# Substitutions in a nanobody modelled against a bacterial KTSC domain-containing protein

The target was a bacterial KTSC domain-containing protein, represented by this sequence: MRRVPTESSAVSSVGYDPKTRSLDVEYAGGIVYRYYPVPDRVWRQLLAAESKGRFVNARIRDAYPFRRLG

The starting binder was this nanobody (VHH), numbered sequentially along its chain: EVQLVESGGGLVRAGGSLRLSCAASLRTFSSDDYIMGWFRQDPGKEREFVAAIHWSDGSTSYPDSVKGRFTISKDNARNAVYLQMNNLKPEDTAVYYCAVLRYEDESDPYKEYWGQGTQVTVSS

Computed backbone of the complex, before any changes:
Amino acid sequence: MRRVPTESSAVSSVGYDPKTRSLDVEYAGGIVYRYYPVPDRVWRQLLAAESKGRFVNARIRDAYPFRRLG
Amino acid sequence: EVQLVESGGGLVRAGGSLRLSCAASLRTFSSDDYIMGWFRQDPGKEREFVAAIHWSDGSTSYPDSVKGRFTISKDNARNAVYLQMNNLKPEDTAVYYCAVLRYEDESDPYKEYWGQGTQVTVSS
Repeated sequence: MRRVPTESSAVSSVGYDPKTRSLDVEYAGGIVYRYYPVPDRVWRQLLAAESKGRFVNARIRDAYPFRRLG
Repeated sequence: EVQLVESGGGLVRAGGSLRLSCAASLRTFSSDDYIMGWFRQDPGKEREFVAAIHWSDGSTSYPDSVKGRFTISKDNARNAVYLQMNNLKPEDTAVYYCAVLRYEDESDPYKEYWGQGTQVTVSS
């Protein structure tokens, strides 16, 4: 999965795999969480968001099952 | 085909507890690469994630709204999950749905299976 850097201090990068509907979020400090299943439309909204860190906190973090990747 | 049967819902006073059960009639997969969990929905609102457990390693996840109050557990032999709900609040009133979410590598498509739902009502 490819991740793109963000401008957020709390979220370092984000990536999405539409085949598995998996959203990977790298937080400051290098911890990566995988959220799934995340709809493709929510990924597009995240990409368009003014603040990706705020979007993740408001729309992702408490909305989808997740596990820590490492 | 996967069939999910929820039970354990009902009416309870605020501060009380309920335990939900969900049994899955699954075909044996060659892999335990799936999530079993609970979602809830009020009329007129979108379905909300409540609790999930990854079958392979037992790792759990919860939204902040229920963390510390709800606990998901599994029974491998019965292909079942349980949701212990403590310190219930009127805001927890909803239809609770059991789900199996089969995530995959590049060769298998993603699949979702949902139960019929069980009503939980928390009175003040």

None of these binders was made or assayed, and all structures and binding effects were computed.

## Step 1: p.His54Tyr and p.Asp57Ser

With p.His54Tyr and p.Asp57Ser swapped into CDR2, the nanobody ended up a weaker predicted binder than its parent, the starting design. His54 had rested against target Arg67, and Asp57 had formed a salt bridge with it. The variant could not be placed reliably, so its contacts were unknown. Removing the negative charge may have contributed, but neither substitution was tested alone. Both were discarded.

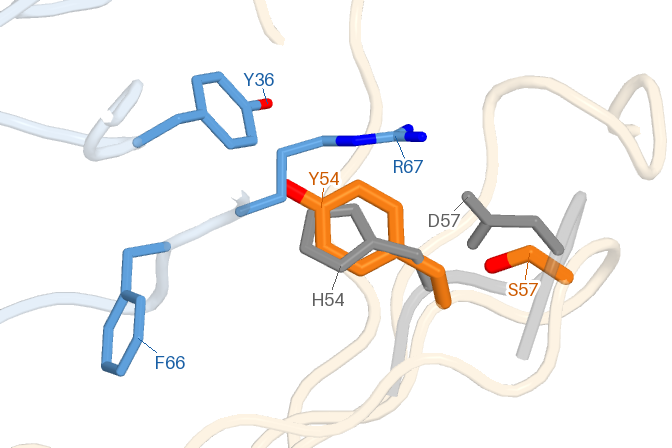
The p.His54Tyr and p.Asp57Ser sites, with old side chains in gray, new ones in orange, and target Tyr36, Phe66 and Arg67 in blue. Only one of the repeated predictions is pictured each time, with dashes for its possible hydrogen bonds; only those that persist from model to model count as bonds in the text.

## Step 2: p.His54Gln and p.Asp57Trp

The predicted affinity of the variant carrying p.His54Gln and p.Asp57Trp decreased. Both partners of target Arg67 were again replaced, and again no dependable binding geometry emerged. Tryptophan can stack against arginine but cannot supply a countercharge, which possibly mattered here. The parent was retained.

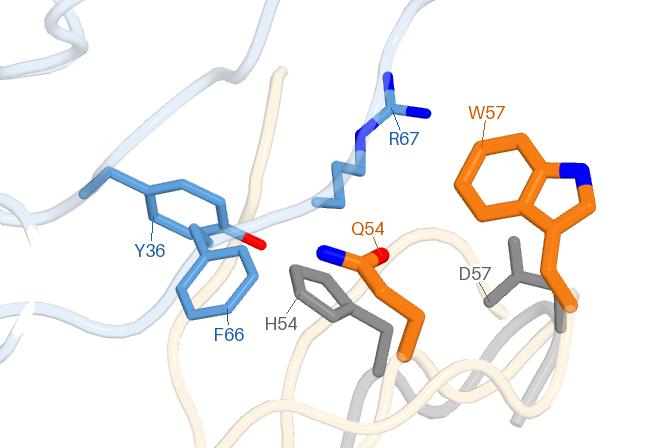
Binder p.His54Gln and p.Asp57Trp with target Tyr36, Phe66 and Arg67.

## Step 3: p.Leu101Phe

The modelled complex with the p.Leu101Phe variant was tighter than that with the parent. In CDR3, Leu101 had contacted only target Pro37, whereas Phe101 lay against both Tyr36 and Pro37. Aromatic rings pair well with tyrosine and proline, so phenylalanine probably covered this target loop better. The variant became the parent.

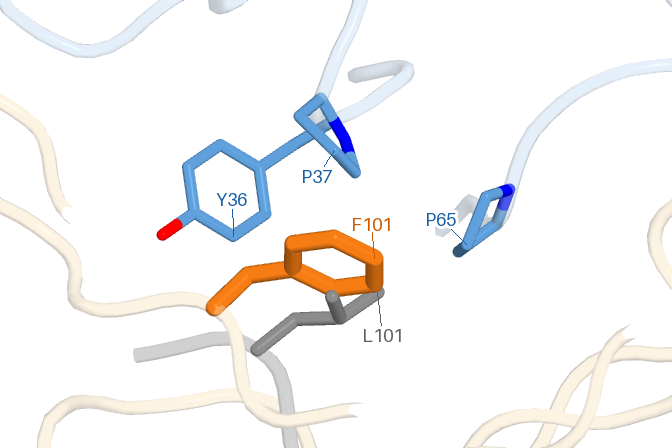
Binder p.Leu101Phe with target Tyr36, Pro37 and Pro65.

## Step 4: p.Ser56Ala

Introducing p.Ser56Ala left predicted binding about steady. Ser56 in CDR2 had only grazed target Arg67, and alanine made no persistent contact, suggesting that the hydroxyl contributed little. Binder Phe101, Arg102 and Tyr110 also lost contacts with target Tyr36, losses that the outcome did not reflect. The substitution was not kept.

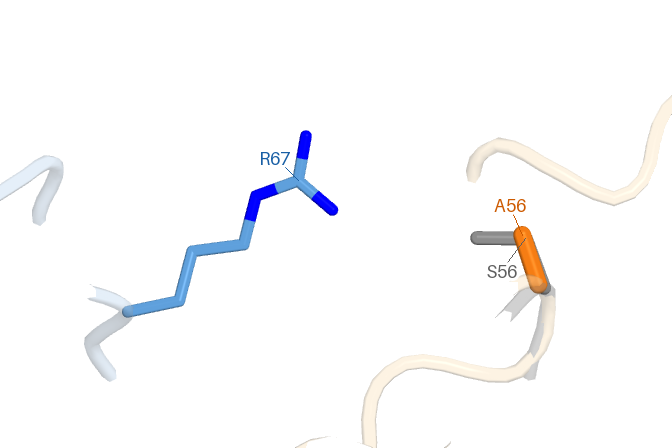
Binder p.Ser56Ala with target Arg67.

## Step 5: p.Ile35Val and p.Arg102Ser

Swapping in p.Ile35Val and p.Arg102Ser produced a stronger predicted binder. In CDR1, the smaller Val35 preserved isoleucine's contact with target Tyr36 and also met target Pro65. In CDR3, Ser102 hydrogen-bonded to Tyr36 through its backbone, as arginine had, while binder Tyr103 shifted from Tyr36 to target Lys19. The shorter side chains may have let the loops settle more favorably, although their effects could not be separated. Both were carried forward.

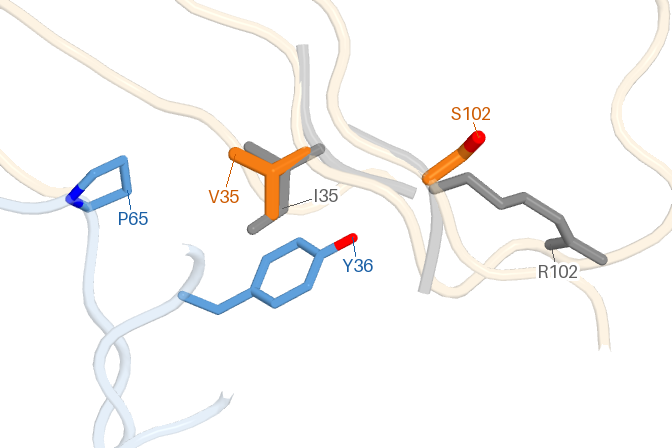
Binder p.Ile35Val and p.Arg102Ser with target Tyr36 and Pro65.

## Step 6: p.Phe101Leu and p.Tyr110Glu

The computed affinity of the variant with p.Phe101Leu and p.Tyr110Glu fell sharply. Leu101 still touched target Tyr36 and Pro37 but lacked the backbone hydrogen bond that Phe101 made to Tyr36 in this parent. Tyr110, also in CDR3, had spanned target Arg21, Tyr36 and Pro37, whereas glutamate found no lasting partner, despite its charge complementing arginine. This patch appeared to favor broad rings. The pair was dropped.

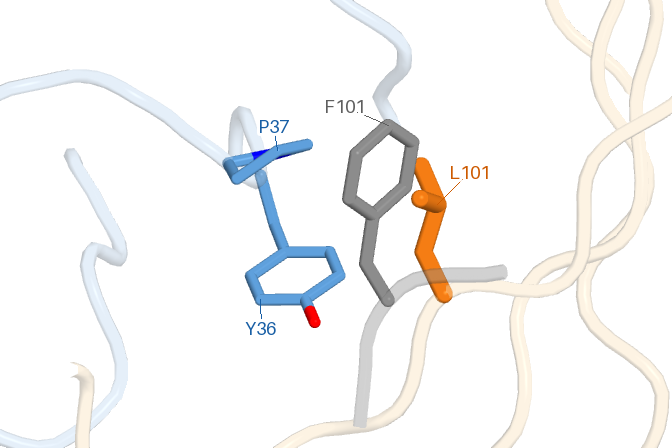
Binder p.Phe101Leu with target Tyr36 and Pro37.

## Step 7: p.Ser61Pro

The p.Ser61Pro variant was predicted to bind far less tightly than the parent. Ser61 in CDR2 had sat against Phe66, in a target strand, and hydrogen-bonded to its backbone. No trustworthy arrangement was obtained for the variant. Proline has neither a hydroxyl nor an amide hydrogen and restricts the backbone, so it plausibly disrupted this pairing. Serine was retained.

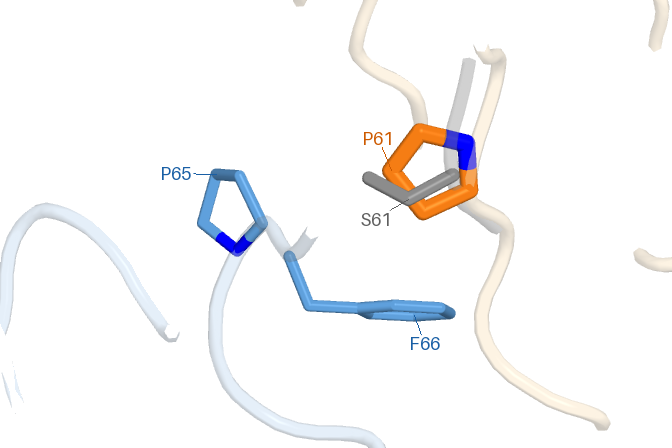
Binder p.Ser61Pro with target Pro65 and Phe66.

## Step 8: p.Phe101Tyr and p.Tyr110Ile

Introducing p.Phe101Tyr and p.Tyr110Ile gave much looser modelled binding. Tyr101 stayed on target Pro37 but lost both the packing and the backbone hydrogen bond with target Tyr36. Ile110 touched target Thr20 and Arg21, giving up tyrosine's contacts with Tyr36 and Pro37. The withdrawal of both positions from Tyr36 probably contributed, and neither change was kept.

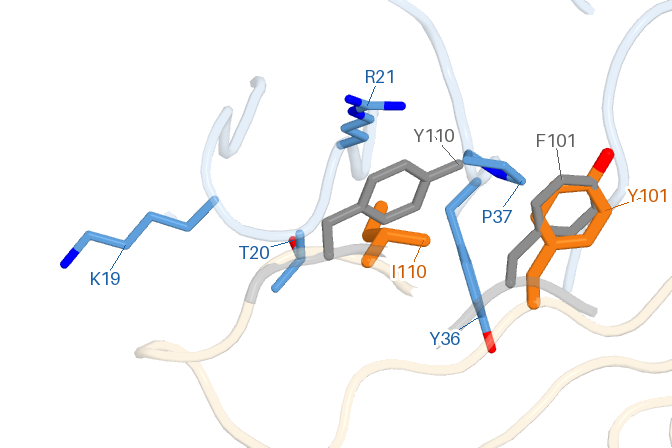
Binder p.Phe101Tyr and p.Tyr110Ile with target Thr20, Arg21, Tyr36 and Pro37.

## Step 9: p.Ser59Tyr and p.Tyr110Phe

With p.Ser59Tyr and p.Tyr110Phe in place, the nanobody ended up a stronger predicted binder. Ser59 in CDR2 had scarcely reached target Arg67, whereas Tyr59 lay against it and hydrogen-bonded to the backbone of target Arg68. Phe110 preserved the contacts with target Arg21, Tyr36 and Pro37 without a hydroxyl. The added hold on the target strand offered a likely explanation, although neither substitution was isolated. Both entered the parent.

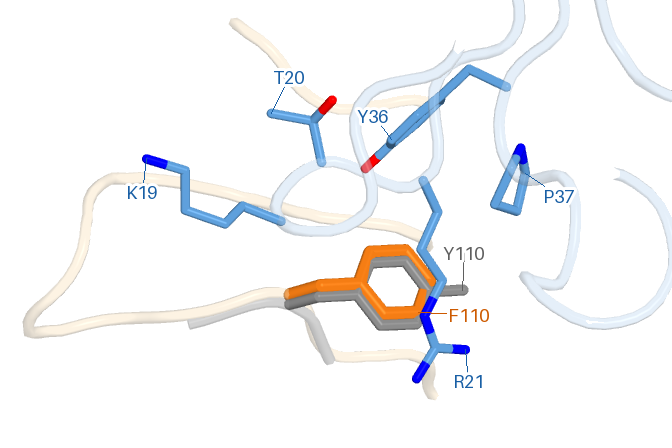
Binder p.Tyr110Phe with target Arg21, Tyr36 and Pro37.

## Step 10: p.Tyr59Trp and p.Phe110Glu

The predicted affinity of the variant bearing p.Tyr59Trp and p.Phe110Glu decreased greatly. Trp59 contacted target Arg67 and Arg68, and its hydrogen bond went to the backbone of target Phe66 instead of Arg68. Glu110 kept none of phenylalanine's contacts, and a salt bridge between binder Glu106 and target Lys19 disappeared. As in step 6, glutamate seemed a poor replacement for a ring, though it was again not the only change. The parent was unchanged.

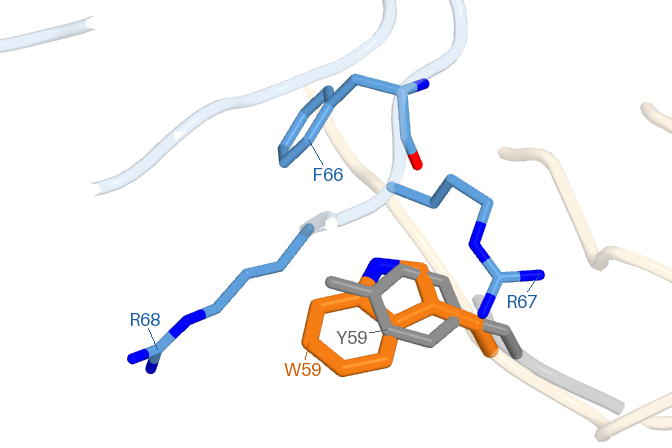
Binder p.Tyr59Trp with target Phe66, Arg67 and Arg68.

## Step 11: p.Phe101Arg

The complex with the p.Phe101Arg variant was computed to be far weaker than that with the parent. Phe101 had covered target Tyr36 and Pro37, but the variant's position on the target was too uncertain to assign contacts. A flexible, charged side chain was presumably ill suited to this largely nonpolar site, and it was rejected.

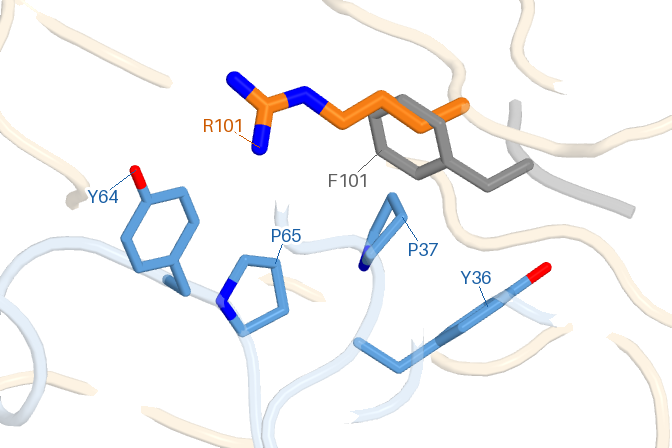
Binder p.Phe101Arg with target Tyr36, Pro37, Tyr64 and Pro65.

## Step 12: p.His54Trp and p.Tyr59Ser

Introducing p.His54Trp and p.Tyr59Ser loosened predicted binding. Trp54 kept histidine's contact with target Arg67, reached target Tyr36 and hydrogen-bonded to the backbone of target Phe66, while binder Asp33 gained a salt bridge with Arg67. Ser59, however, lost tyrosine's hold on target Arg67 and Arg68. The new contacts apparently did not compensate, and the pair was discarded.

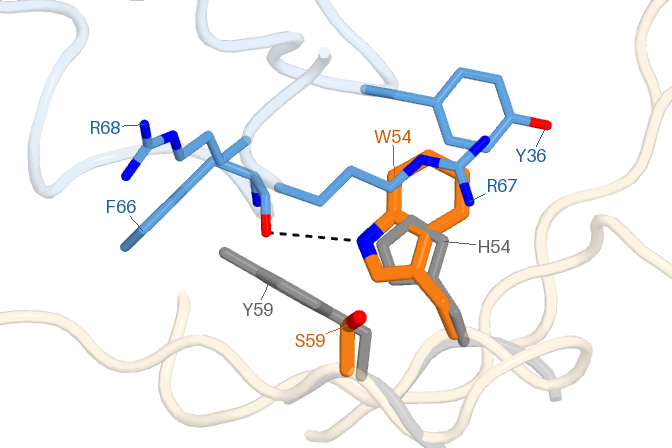
Binder p.His54Trp and p.Tyr59Ser with target Tyr36, Phe66, Arg67 and Arg68.

## Step 13: p.Tyr59Ser and p.Phe101Leu

Swapping in p.Tyr59Ser and p.Phe101Leu yielded a much weaker predicted binder. Ser59 merely brushed target Arg67 and lacked the bond to Arg68, while Leu101 retained only target Pro37. Binder Ser102 and Phe110 also lost target Tyr36, although His54 and Tyr103 picked it up. The reversions probably weakened both the strand and loop contacts, and neither was kept.

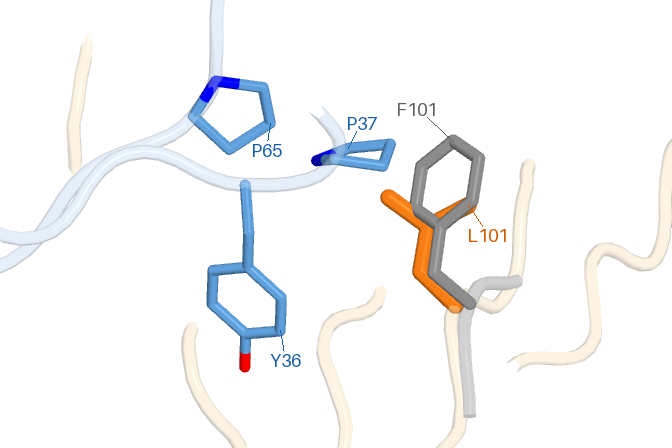
Binder p.Phe101Leu with target Tyr36, Pro37 and Pro65.

## Step 14: p.Phe101Leu

The modelled affinity of the variant with p.Phe101Leu alone dropped steeply. Leucine remained on target Pro37 but lost the packing and backbone hydrogen bond with target Tyr36, from which binder Ser102 and Phe110 also disengaged. This reversion was thus enough for a large loss, perhaps because the phenyl ring held neighboring CDR3 residues against Tyr36. Phe101 stayed.

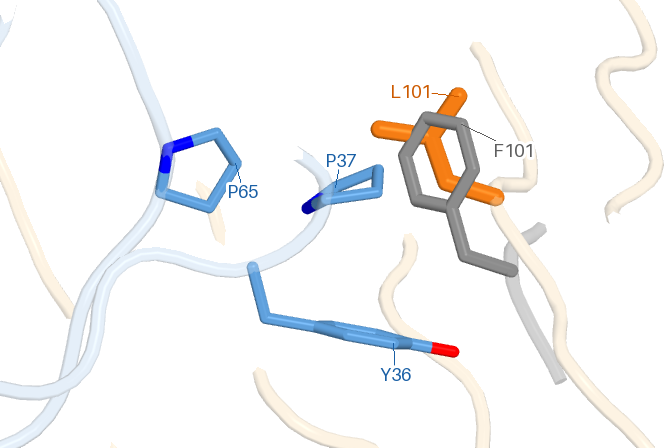
Binder p.Phe101Leu with target Tyr36, Pro37 and Pro65.

## Step 15: p.Tyr59Glu and p.Phe101Tyr

The variant with p.Tyr59Glu and p.Phe101Tyr formed a far looser predicted complex than the parent. Glu59 gained a salt bridge with target Arg67 but lost the hydrogen bond to Arg68. Tyr101 touched target Tyr36 and Pro37 without phenylalanine's backbone bond, and binder Tyr103 and Glu106 left target Lys19. The new charge pair apparently could not offset these losses. Both substitutions were dropped.

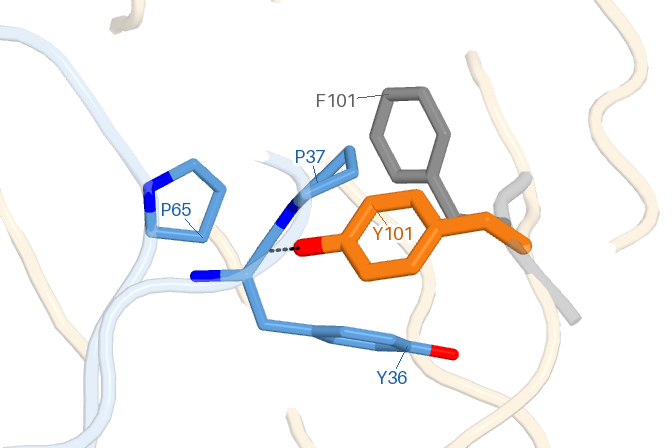
Binder p.Phe101Tyr with target Tyr36, Pro37 and Pro65.

## Step 16: p.Tyr59Ser and p.Glu106Gln

Introducing p.Tyr59Ser and p.Glu106Gln led to much looser computed binding. Ser59 only skimmed target Arg67 and made no bond to Arg68. In CDR3, the neutral Gln106 lost glutamate's salt bridge with target Lys19 and found no stable alternative. Binder Asp33 paired with Arg67, but the losses at the two substituted sites seemingly outweighed this. The parent was retained.

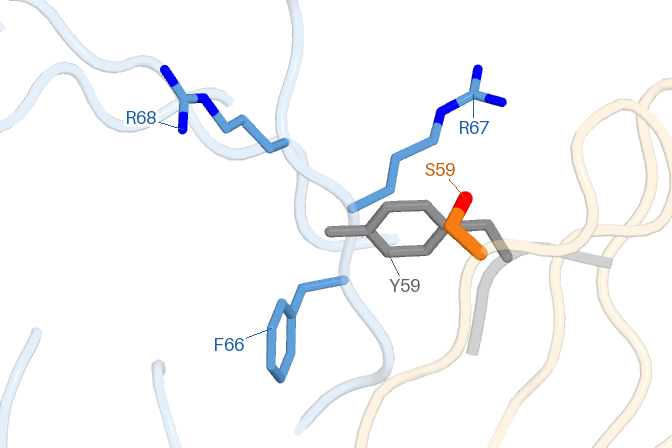
Binder p.Tyr59Ser with target Phe66, Arg67 and Arg68.

## Step 17: p.Phe101Trp

With p.Phe101Trp swapped in, the nanobody ended up a weaker predicted binder. Tryptophan covered target Tyr36 and Pro37 as phenylalanine had, hydrogen-bonded to the Tyr36 backbone and extended to target Pro65. However, binder Ser102 lost its bond to Tyr36, and binder Tyr103 and Glu106 lost target Lys19. The larger ring may have displaced the rest of CDR3, and it was not adopted.

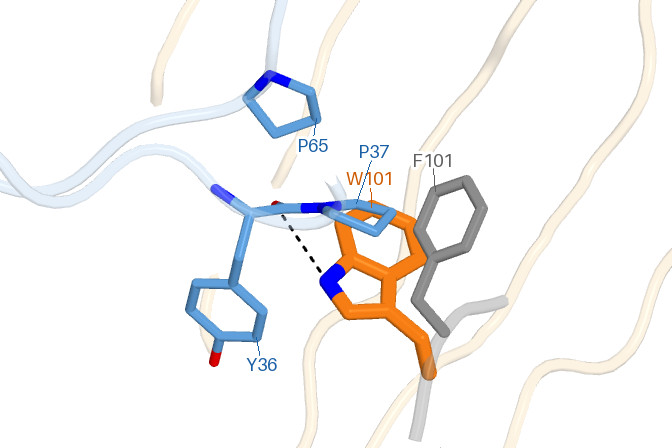
Binder p.Phe101Trp with target Tyr36, Pro37 and Pro65.

## Step 18: p.His54Tyr and p.Phe101His

The predicted affinity of the variant with p.His54Tyr and p.Phe101His decreased greatly. Tyr54 still contacted target Arg67, and His101 reproduced phenylalanine's contacts with target Tyr36 and Pro37. Only the salt bridge between binder Glu106 and target Lys19 vanished, so the contacts did not clearly explain so large a loss. Histidine's smaller, more polar ring may have contributed. Neither change was kept.

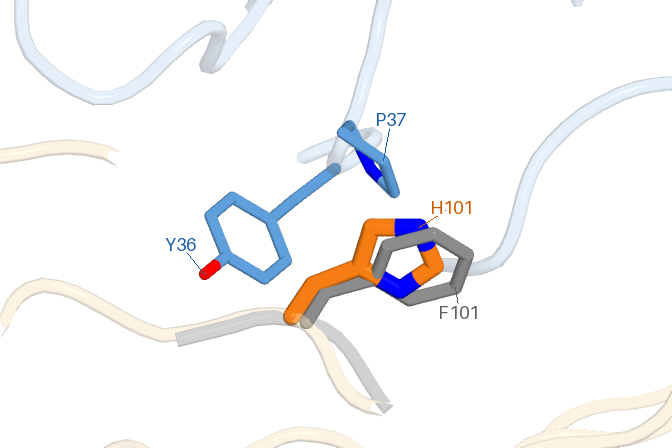
Binder p.Phe101His with target Tyr36 and Pro37.

## Step 19: p.Phe101Trp and p.Phe110Tyr

The modelled complex containing p.Phe101Trp and p.Phe110Tyr was less tight than the parent's. Trp101 again added target Pro65, while Tyr110 kept target Arg21 and Pro37 but lost Tyr36. Binder Tyr103 and Glu106 disengaged from target Lys19, as in step 17, so tryptophan alone could have accounted for the decline. The parent was retained.

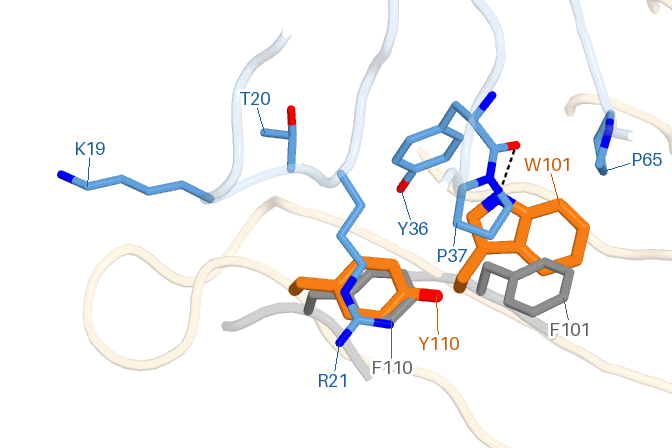
Binder p.Phe101Trp and p.Phe110Tyr with target Lys19, Arg21, Tyr36, Pro37 and Pro65.

## Final design and target preferences

The best design arose in step 9 and carried p.Ile35Val, p.Ser59Tyr, p.Leu101Phe, p.Arg102Ser and p.Tyr110Phe. It had a confidently modelled interface and was predicted to bind far better than the starting nanobody.

Its sequence was: EVQLVESGGGLVRAGGSLRLSCAASLRTFSSDDYVMGWFRQDPGKEREFVAAIHWSDGYTSYPDSVKGRFTISKDNARNAVYLQMNNLKPEDTAVYYCAVFSYEDESDPFKEYWGQGTQVTVSS

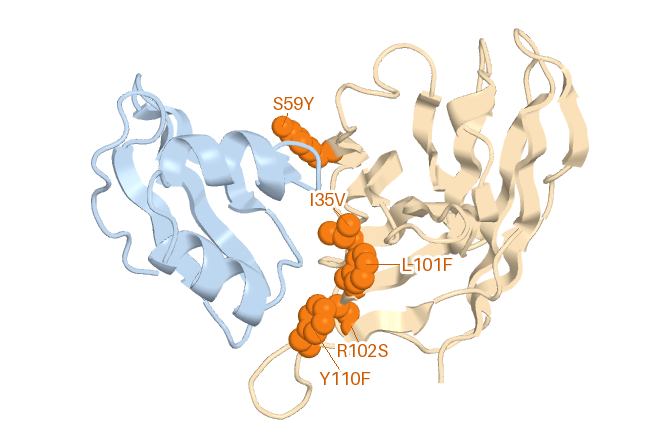
The final complex, with the target in pale blue, the binder in pale orange, and side chains differing from the start as orange spheres.

The predictions favored a binder that covered the target's Tyr36–Pro37 loop with nonpolar side chains, namely Val35, Phe101 and Phe110. The evidence was clearest at binder position 101, where phenylalanine outperformed leucine, arginine and tryptophan in single substitutions; tyrosine and histidine fared poorly in pairs. Position 110 appeared to prefer an aromatic ring to glutamate or isoleucine, although it was never changed alone. Nearby, binder Glu106 and Glu112 formed salt bridges with target Lys19 and Arg21, respectively.

Along the target's Phe66–Arg68 strand, the predictions favored hydrogen bonds to the backbone from binder Ser61 and Tyr59, with His54, Tyr59 and the acidic Asp57 gathered around target Arg67. Binder Phe39, Phe49 and Ala52 supplied nonpolar contacts to the adjacent target Pro65 but were never varied.

The predictions argued against proline at binder position 61 and, on the evidence of paired substitutions only, against replacing His54, Asp57, Tyr59 or Glu106. Extra contacts from a bulkier or charged side chain did not ensure better predicted binding when established contacts were lost alongside them.